The target is a protein from Cytophagales that contains a SiaC family regulatory phosphoprotein domain.

Target sequence: MEDLTIAGSRDIYFSPSVNLKAATGVCSISGESYLEEPYEFYKKIATWFTDYIKQGGKSIVLDLKLSYFNTSSSRAILETLRVLKDIHHSGNEVIINWYYPNPDDDEILMEGEDFQEECGIPINMIEYELQDSES

The site lies almost entirely on loops: Arg10 to Phe14, Glu32, Tyr34 to Glu37, Ser67, Tyr68, Asn70 and Asp106, with Thr71 in a helix. It mixes aromatic rings with many acidic side chains.

The binder is a helical miniprotein of 74 residues, and it starts as: NPSYYSEEELAEMMRKKLEIMLKNLEKENKSEETKRHIEVLKEILSQKLTRRQMAKIVDRNGITPKMIDTYANQ

Predicted structure:
Amino acid sequence: MEDLTIAGSRDIYFSPSVNLKAATGVCSISGESYLEEPYEFYKKIATWFTDYIKQGGKSIVLDLKLSYFNTSSSRAILETLRVLKDIHHSGNEVIINWYYPNPDDDEILMEGEDFQEECGIPINMIEYELQDSES
Amino acid sequence: NPSYYSEEELAEMMRKKLEIMLKNLEKENKSEETKRHIEVLKEILSQKLTRRQMAKIVDRNGITPKMIDTYANQ
Repeated sequence: MEDLTIAGSRDIYFSPSVNLKAATGVCSISGESYLEEPYEFYKKIATWFTDYIKQGGKSIVLDLKLSYFNTSSSRAILETLRVLKDIHHSGNEVIINWYYPNPDDDEILMEGEDFQEECGIPINMIEYELQDSES
Repeated sequence: NPSYYSEEELAEMMRKKLEIMLKNLEKENKSEETKRHIEVLKEILSQKLTRRQMAKIVDRNGITPKMIDTYANQ
């Protein structure tokens, strides 16, 4: 099974970086999500998870580090998290880590807490320090 | 596809796209929704905003990435 690697877009639309590792089940989605077609983008990710399990994967660790995401991305992310909940309830280990900045000007922590409530699987809320530009 | 743009470069890229959208919207028959979108774009373009700030304002006002693409000719 191949990894899913998507380099984040750094232009007018914000496509997050995606790294889904088939050898370990260690996965990440990071950056900003402001996409023309977020359903299709996140459907590829959800499909990779189901295929990973179908091919013998037993453990998924997903790091989500999103500094911004629009309304339609939020819905697509929730649907992806519900796929992970179903995978977990089928007897697989699923660990979801939601990273939020300090300071949290955009209230990313609250968004993660809402996702946890709505998707029905525990999500670890992990603080990170924003680095001031020194250069 | 460049792997890195500065925040200032990203803001300028977004600003240029919204400028094109505004110009094209001004050519249309103006529904109340089109007039509101024109006002939002003018407000954004009158300020020195980051790319993320501009994205938040257009999202809150119902201007989607797909609409921006449609009016700015990609």

Every structure here is computed, and every verdict on binding comes from a prediction rather than a measurement.

## Trial 1: Position 51

What happens when R51G strips a side chain from the binder's third helix? Predicted affinity falls. Arg51 lies against the target's Phe14 and forms a salt bridge with its Glu32, while the variant has no reliable pose. Glycine can supply neither contact and tends to loosen helices, so either effect may contribute. The starting design remains the running best.

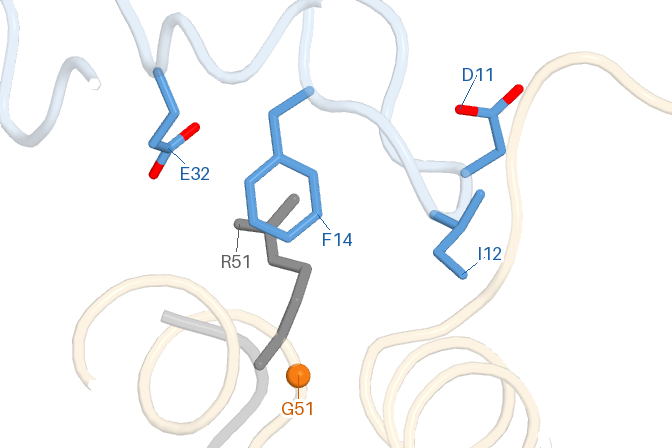
R51G is shown near target Phe14 and Glu32, with the old side chain gray, the new one orange and target residues blue. Dashes in these pictures mark polar contacts in a single prediction; the text counts only contacts that most of the models share.

## Trial 2: Positions 52 and 59

How do R52E and D59L, both in the third helix, fare together? They are expected to hurt, and are dropped. Binder Arg52 pairs with target Glu32 and Asp106 and rests on Tyr68; binder Asp59 touches target Asn70 and hydrogen-bonds to Thr71. Glutamate would face two like charges, and leucine's side chain cannot hydrogen-bond. Either could matter, but the variant's placement is uncertain and the edits are not separated.

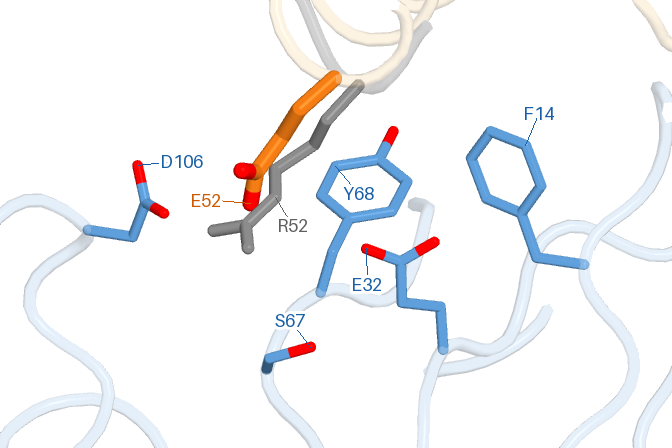
R52E, laid onto the earlier design's pose, is shown with target Glu32, Tyr68 and Asp106.

## Trial 3: Positions 4 and 56

What about Y4Q, in a loop near the binder's start, with K56L in the third helix? Predicted binding is reduced. Binder Tyr4 has no lasting contact, whereas Lys56 leans on target Tyr68 and forms a salt bridge with Asp106. Losing that charge is the more obvious suspect, though paired edits and an unresolved pose leave it unproven. Neither edit is kept.

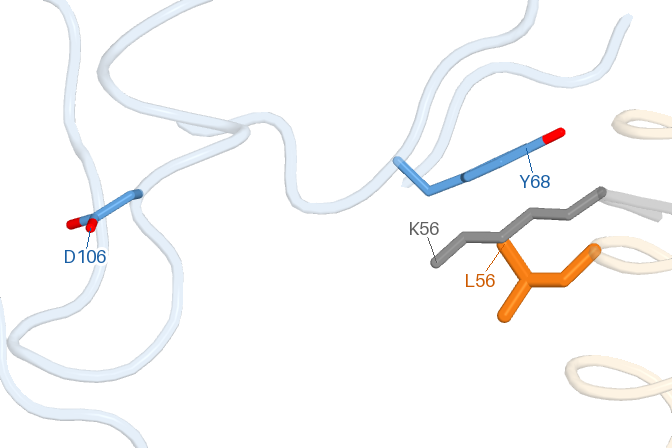
K56L appears beside target Tyr68 and Asp106.

## Trial 4: Position 55

Does A55M, a longer side chain in the third helix, change anything? Computed binding goes down. Binder Ala55 sits against target Tyr34. Methionine is chemically a reasonable neighbor for an aromatic ring, but this variant cannot be placed with confidence, so the contacts offer no explanation. The running best keeps alanine.

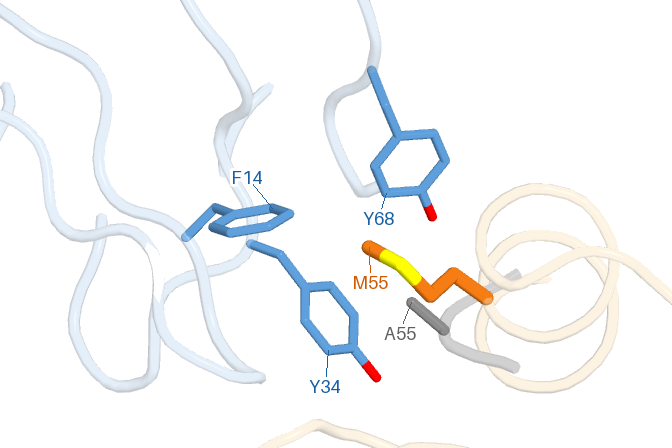
A55M is drawn among target Phe14, Tyr34 and Tyr68.

## Trial 5: Positions 58 and 66

What do two tyrosines do, V58Y in the third helix and K66Y in the fourth? Predicted affinity drops, and both are discarded. Binder Val58 only grazes target Tyr34, while Lys66 forms a salt bridge with target Glu37. The variant has no dependable pose. A bulky ring at 58 or the missing charge at 66 could be responsible.

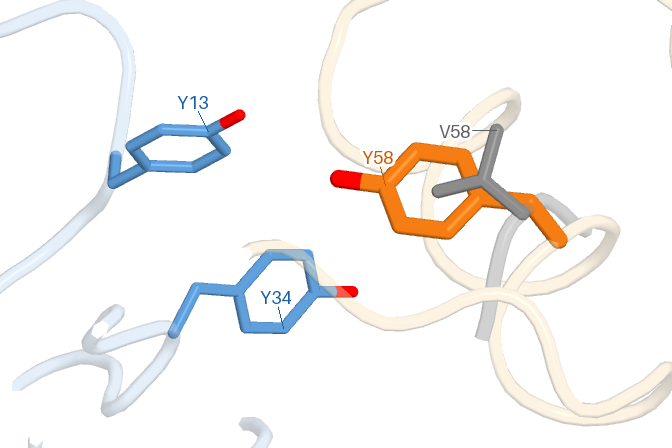
V58Y is shown with target Tyr13 and Tyr34.

## Trial 6: Position 14

How does M14L, a swap of hydrophobic residues in the first helix, turn out? It is expected to hurt. Binder Met14 nestles against target Ile12, and with leucine no clear binding arrangement emerges. Perhaps the flexible, unbranched chain fits where a branched one does not. Methionine stays.

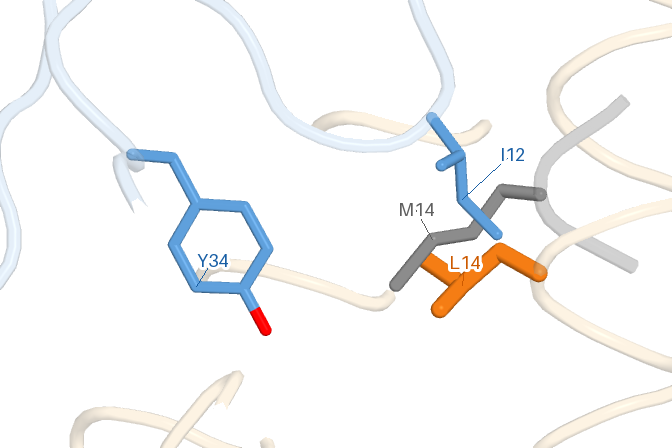
M14L is seen with target Ile12 and Tyr34.

## Trial 7: Position 4

Does it matter if Y4F removes a hydroxyl from the binder's early loop? Predicted binding is essentially unchanged. Neither tyrosine nor phenylalanine keeps a steady hold on the target, which suggests the hydroxyl contributes little to the interface. The running best is still the starting design.

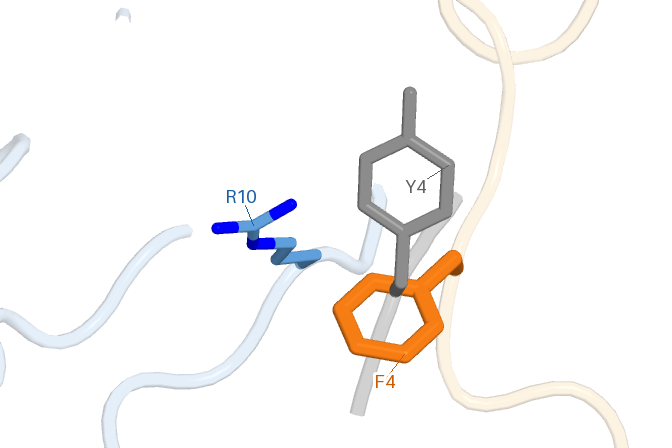
Y4F is pictured with target Arg10.

## Trial 8: Position 69

What follows from D69S in the fourth helix? Predicted affinity rises sharply. Binder Asp69 hydrogen-bonds to target Tyr13, but it also holds a negative charge close to target Glu36. Serine hydrogen-bonds to both, so a likely repulsion becomes a favorable contact.

Elsewhere, binder Glu7 gains a salt bridge with target Arg10, although binder Arg51 also comes near that positive charge. D69S is carried forward in the new running best.

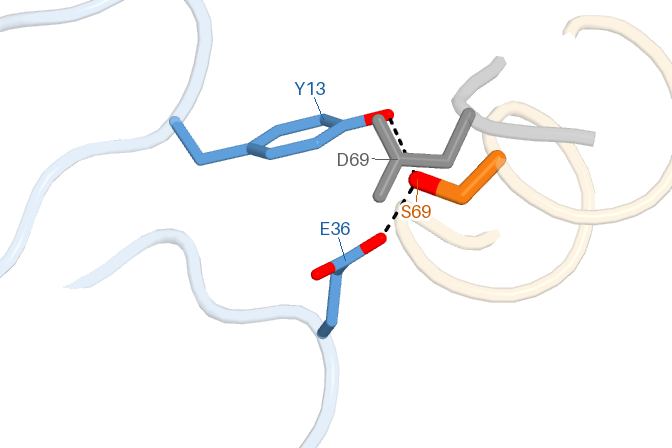
D69S is shown with target Tyr13 and Glu36.

## Trial 9: Position 66

How does the fourth helix take the charge reversal K66E? Computed binding goes down. Binder Lys66 rests against target Glu37 in a salt bridge, whereas glutamate merely brushes Glu36. The binder's Glu7 and Arg52 also lose their bridges to target Arg10 and Asp106, respectively. This acidic loop probably prefers a positive neighbor, and lysine is retained.

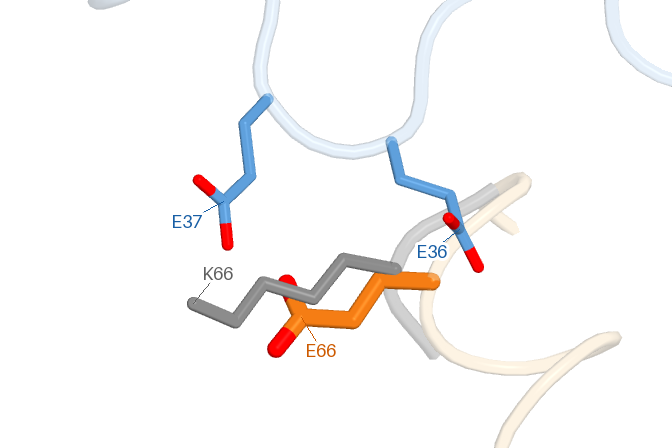
K66E appears next to target Glu36 and Glu37.

## Trial 10: Positions 10 and 65

What comes of two isoleucines, L10I in the first helix and P65I in the fourth? Together they reduce predicted binding, and the pair is set aside. Binder Leu10 touches target Arg10 and Asp11; isoleucine instead meets Asp11, Ile12 and Phe14. At binder position 65, isoleucine keeps proline's contacts with target Tyr13, Tyr34, Leu35 and Glu36, but a backbone hydrogen bond to Tyr13 disappears. Proline's compact ring may fit better, though neither edit is isolated.

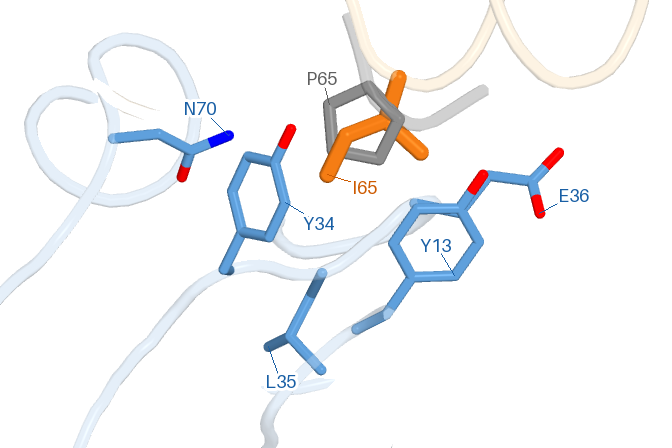
P65I is drawn with target Tyr13, Tyr34, Leu35 and Glu36.

## Trial 11: Position 52

What does an aromatic ring do in the third helix, through R52F? Predicted affinity falls. Phenylalanine keeps binder Arg52's contact with target Tyr68 and lies against Phe14 and Glu32, but the salt bridges to Glu32 and Asp106 are gone. A rigid ring beside these acids appears to be a poor trade for arginine, which stays.

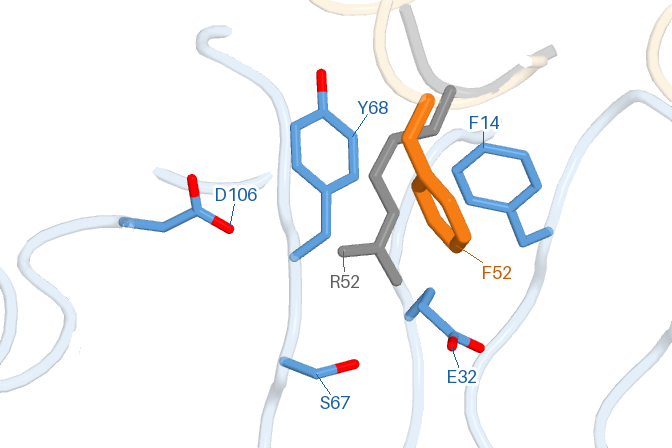
R52F is shown among target Phe14, Glu32, Tyr68 and Asp106.

## Trial 12: Position 65

And what of P65Y, on its own in the fourth helix? Computed binding goes down steeply. Binder Pro65 is surrounded by target Tyr13, Tyr34, Leu35 and Glu36, and the tyrosine variant finds no convincing pose. This niche probably suits a compact residue, a reading consistent with the earlier isoleucine variant. The running best keeps proline.

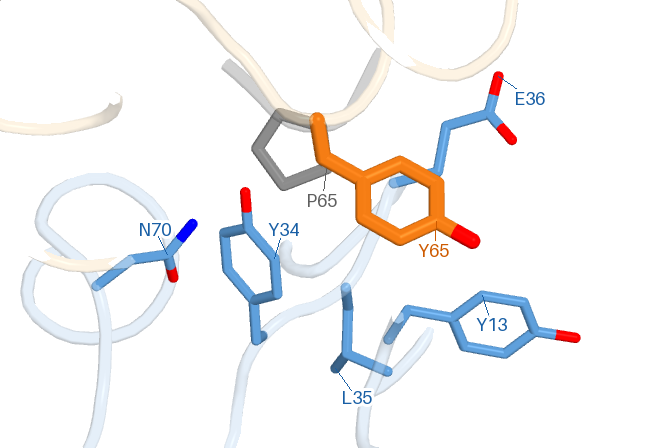
P65Y is seen with target Tyr13, Tyr34, Leu35 and Glu36.

## Trial 13: Positions 10 and 58

How does L10I fare when its partner is V58M? Predicted binding is improved. In the binder's first helix, residue 10 keeps touching target Arg10 and exchanges Asp11 for Phe14, a more natural partner for a hydrophobic side chain. In the third, Met58 only skims target Tyr34, as valine does, and binder Met14 loses a contact with that ring. The Phe14 contact may help, but the credit belongs to the pair, and both join the running best.

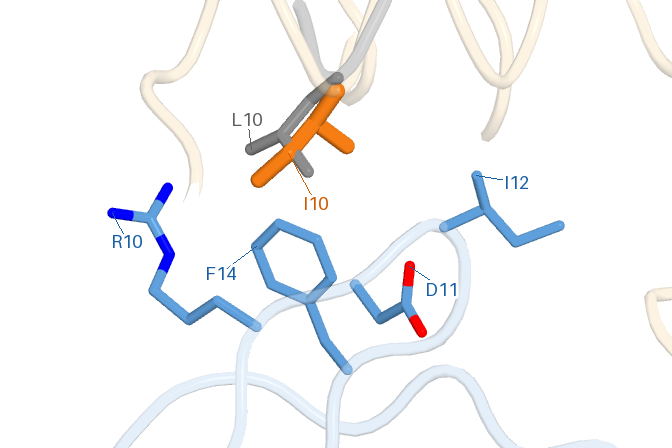
L10I is pictured with target Arg10, Asp11, Ile12 and Phe14.

## Trial 14: Position 69

What if S69D puts the original aspartate back? Predicted affinity falls sharply. Binder Ser69 hydrogen-bonds to target Glu36, while aspartate presses a like charge against it. The same exchange now points the same way in two backgrounds, which strengthens the inference that repulsion is the cause. Serine stays.

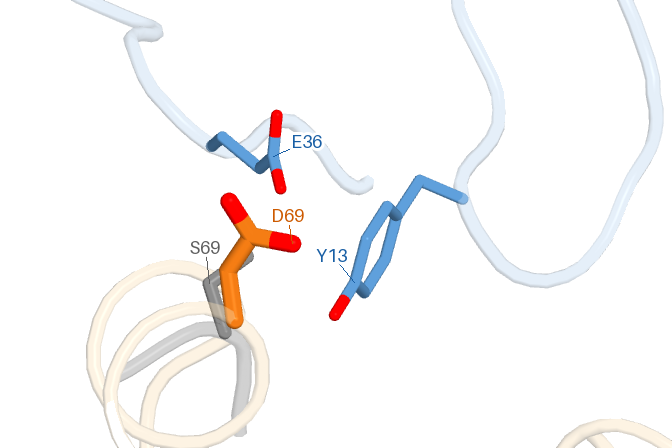
S69D appears with target Tyr13 and Glu36.

## Trial 15: Position 58

How does M58E, an acid in the third helix, work out? It is expected to hurt badly, and is not kept. Glutamate turns methionine's faint touch on target Tyr34 into a hydrogen bond. However, binder Arg51 loses its salt bridge with target Glu32 and bonds to the backbone of Ile12 instead. The new bonds may not repay that loss, or the cost of bringing another negative charge to an acidic surface.

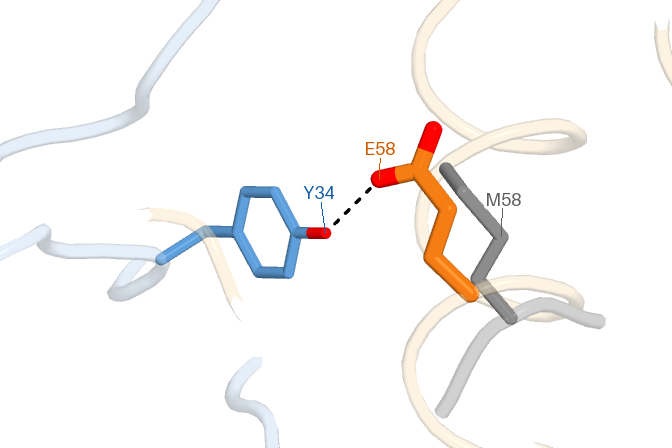
M58E is shown beside target Tyr34.

## Trial 16: Position 59

What difference does one extra methylene make, in D59E? Computed binding drops by a large margin. From the third helix, binder Asp59 touches target Asn70 and Thr71 and hydrogen-bonds to both the side chain and backbone of Thr71. Glutamate keeps the backbone bond and adds one to Asn70, but loses its other contacts with Thr71. With the charge the same, reach seems to be what matters, and aspartate remains.

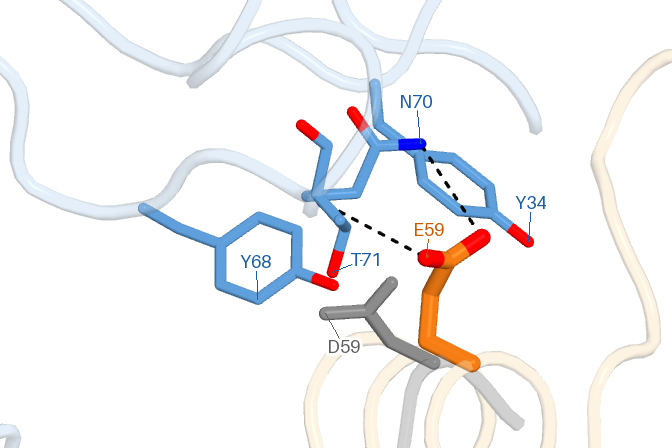
D59E is drawn with target Asn70 and Thr71.

## Trial 17: Position 55

What does A55M do now that the binder carries L10I, V58M and D69S? Predicted affinity rises, and the edit enters the running best. Binder Ala55 and Met55 both contact target Tyr34 and Tyr68, but the longer chain may cover the rings more fully. Binder Pro65, meanwhile, gives up its backbone hydrogen bond to target Tyr13.

This same edit lowers predicted binding in the starting design. The contacts do not explain the reversal, but it shows that an edit's value can depend on the rest of the binder.

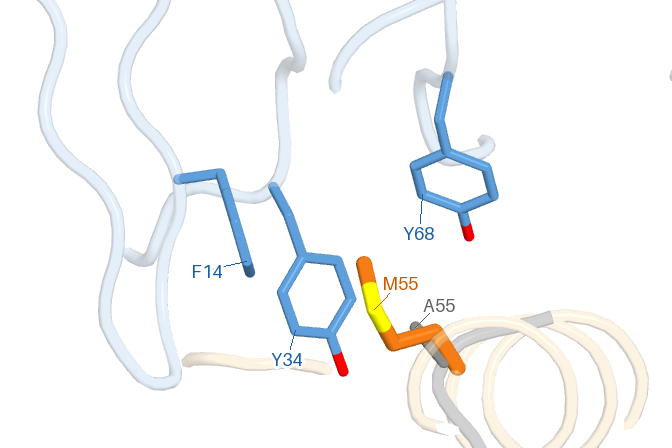
A55M is seen among target Phe14, Tyr34 and Tyr68.

## Trial 18: Position 10

What happens when I10A shortens a side chain in the first helix? Predicted binding is greatly reduced. Binder Ile10 rests on target Phe14, while alanine scarcely reaches Asp11. Nearby contacts shift too: the binder's Tyr5, Met13 and Arg51 lose their links to target Arg10, Ile12 and Glu32, respectively, and new contacts form with Asp11 and Tyr13. Isoleucine's bulk seems to hold this region in position, and it is retained.

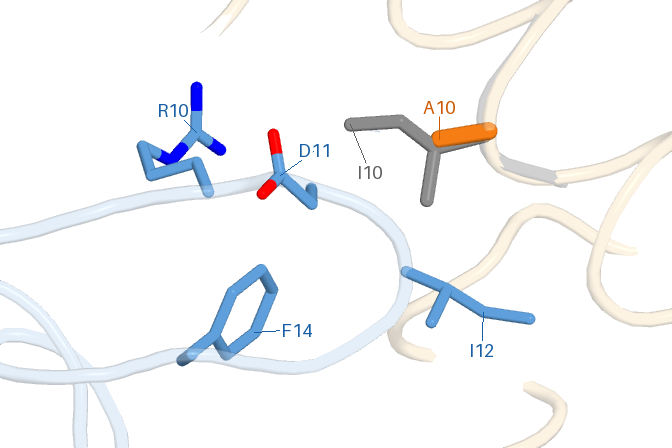
I10A is shown with target Arg10, Asp11, Ile12 and Phe14.

## Trial 19: Positions 13 and 52

What is the net effect of M13R in the first helix and R52L in the third? Predicted binding stays about level. Binder residue 13 trades packing against target Ile12 for a salt bridge with Asp11, and binder Tyr5 shifts from target Arg10 to Asp11. Leu52 still touches target Tyr68 but lacks arginine's links to Glu32, Asp106 and Ser67. A gain may offset a loss, or both edits may matter little. The running best stands.

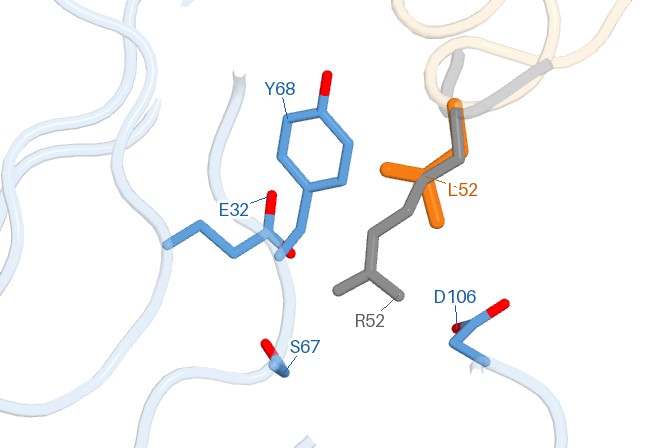
R52L appears with target Glu32, Ser67, Tyr68 and Asp106.

## What the target wants

The overall best design carries L10I, A55M, V58M and D69S. Its modelled interface is confident, and its predicted binding is far better than that of the start.

Final sequence: NPSYYSEEEIAEMMRKKLEIMLKNLEKENKSEETKRHIEVLKEILSQKLTRRQMMKIMDRNGITPKMISTYANQ

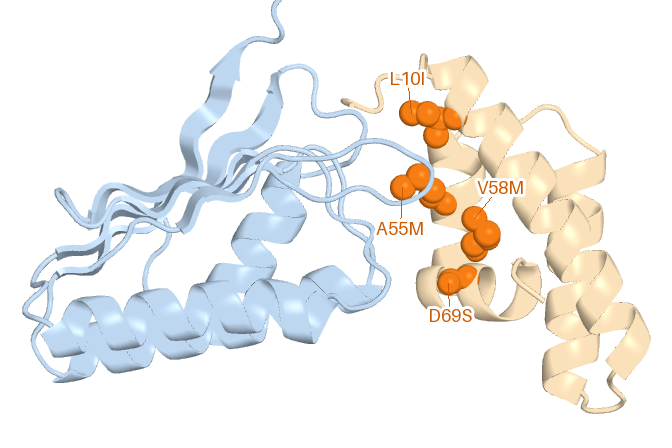
The whole final complex has the target in pale blue, the binder in pale orange and side chains that differ from the start as orange spheres.

The predictions favor hydrophobic side chains against the target's nonpolar patches: binder Ile10 on Phe14, Met14 on Ile12, and compact Pro65 among Tyr13, Tyr34 and Leu35. Met55 against Tyr34 and Tyr68 is favored only in the later background, and Met58 only as part of a pair.

They also favor positive charges facing the target's acids, with binder Arg51 at Glu32 and Lys66 at Glu37. The case is less firm for Lys56 at Asp106, changed only in a pair, and for Arg52 at Glu32 and Asp106, which gives way to leucine at no net predicted cost alongside M13R. Two polar positions call for short side chains: binder Asp59 at Thr71, and neutral Ser69 at Glu36, the clearest single gain.

On these predictions, a binder should avoid acids at its positions 58, 66 and 69, a longer acid at 59, large rings at 52 and 65, leucine at 14, and cutting back the side chains at 10 and 51.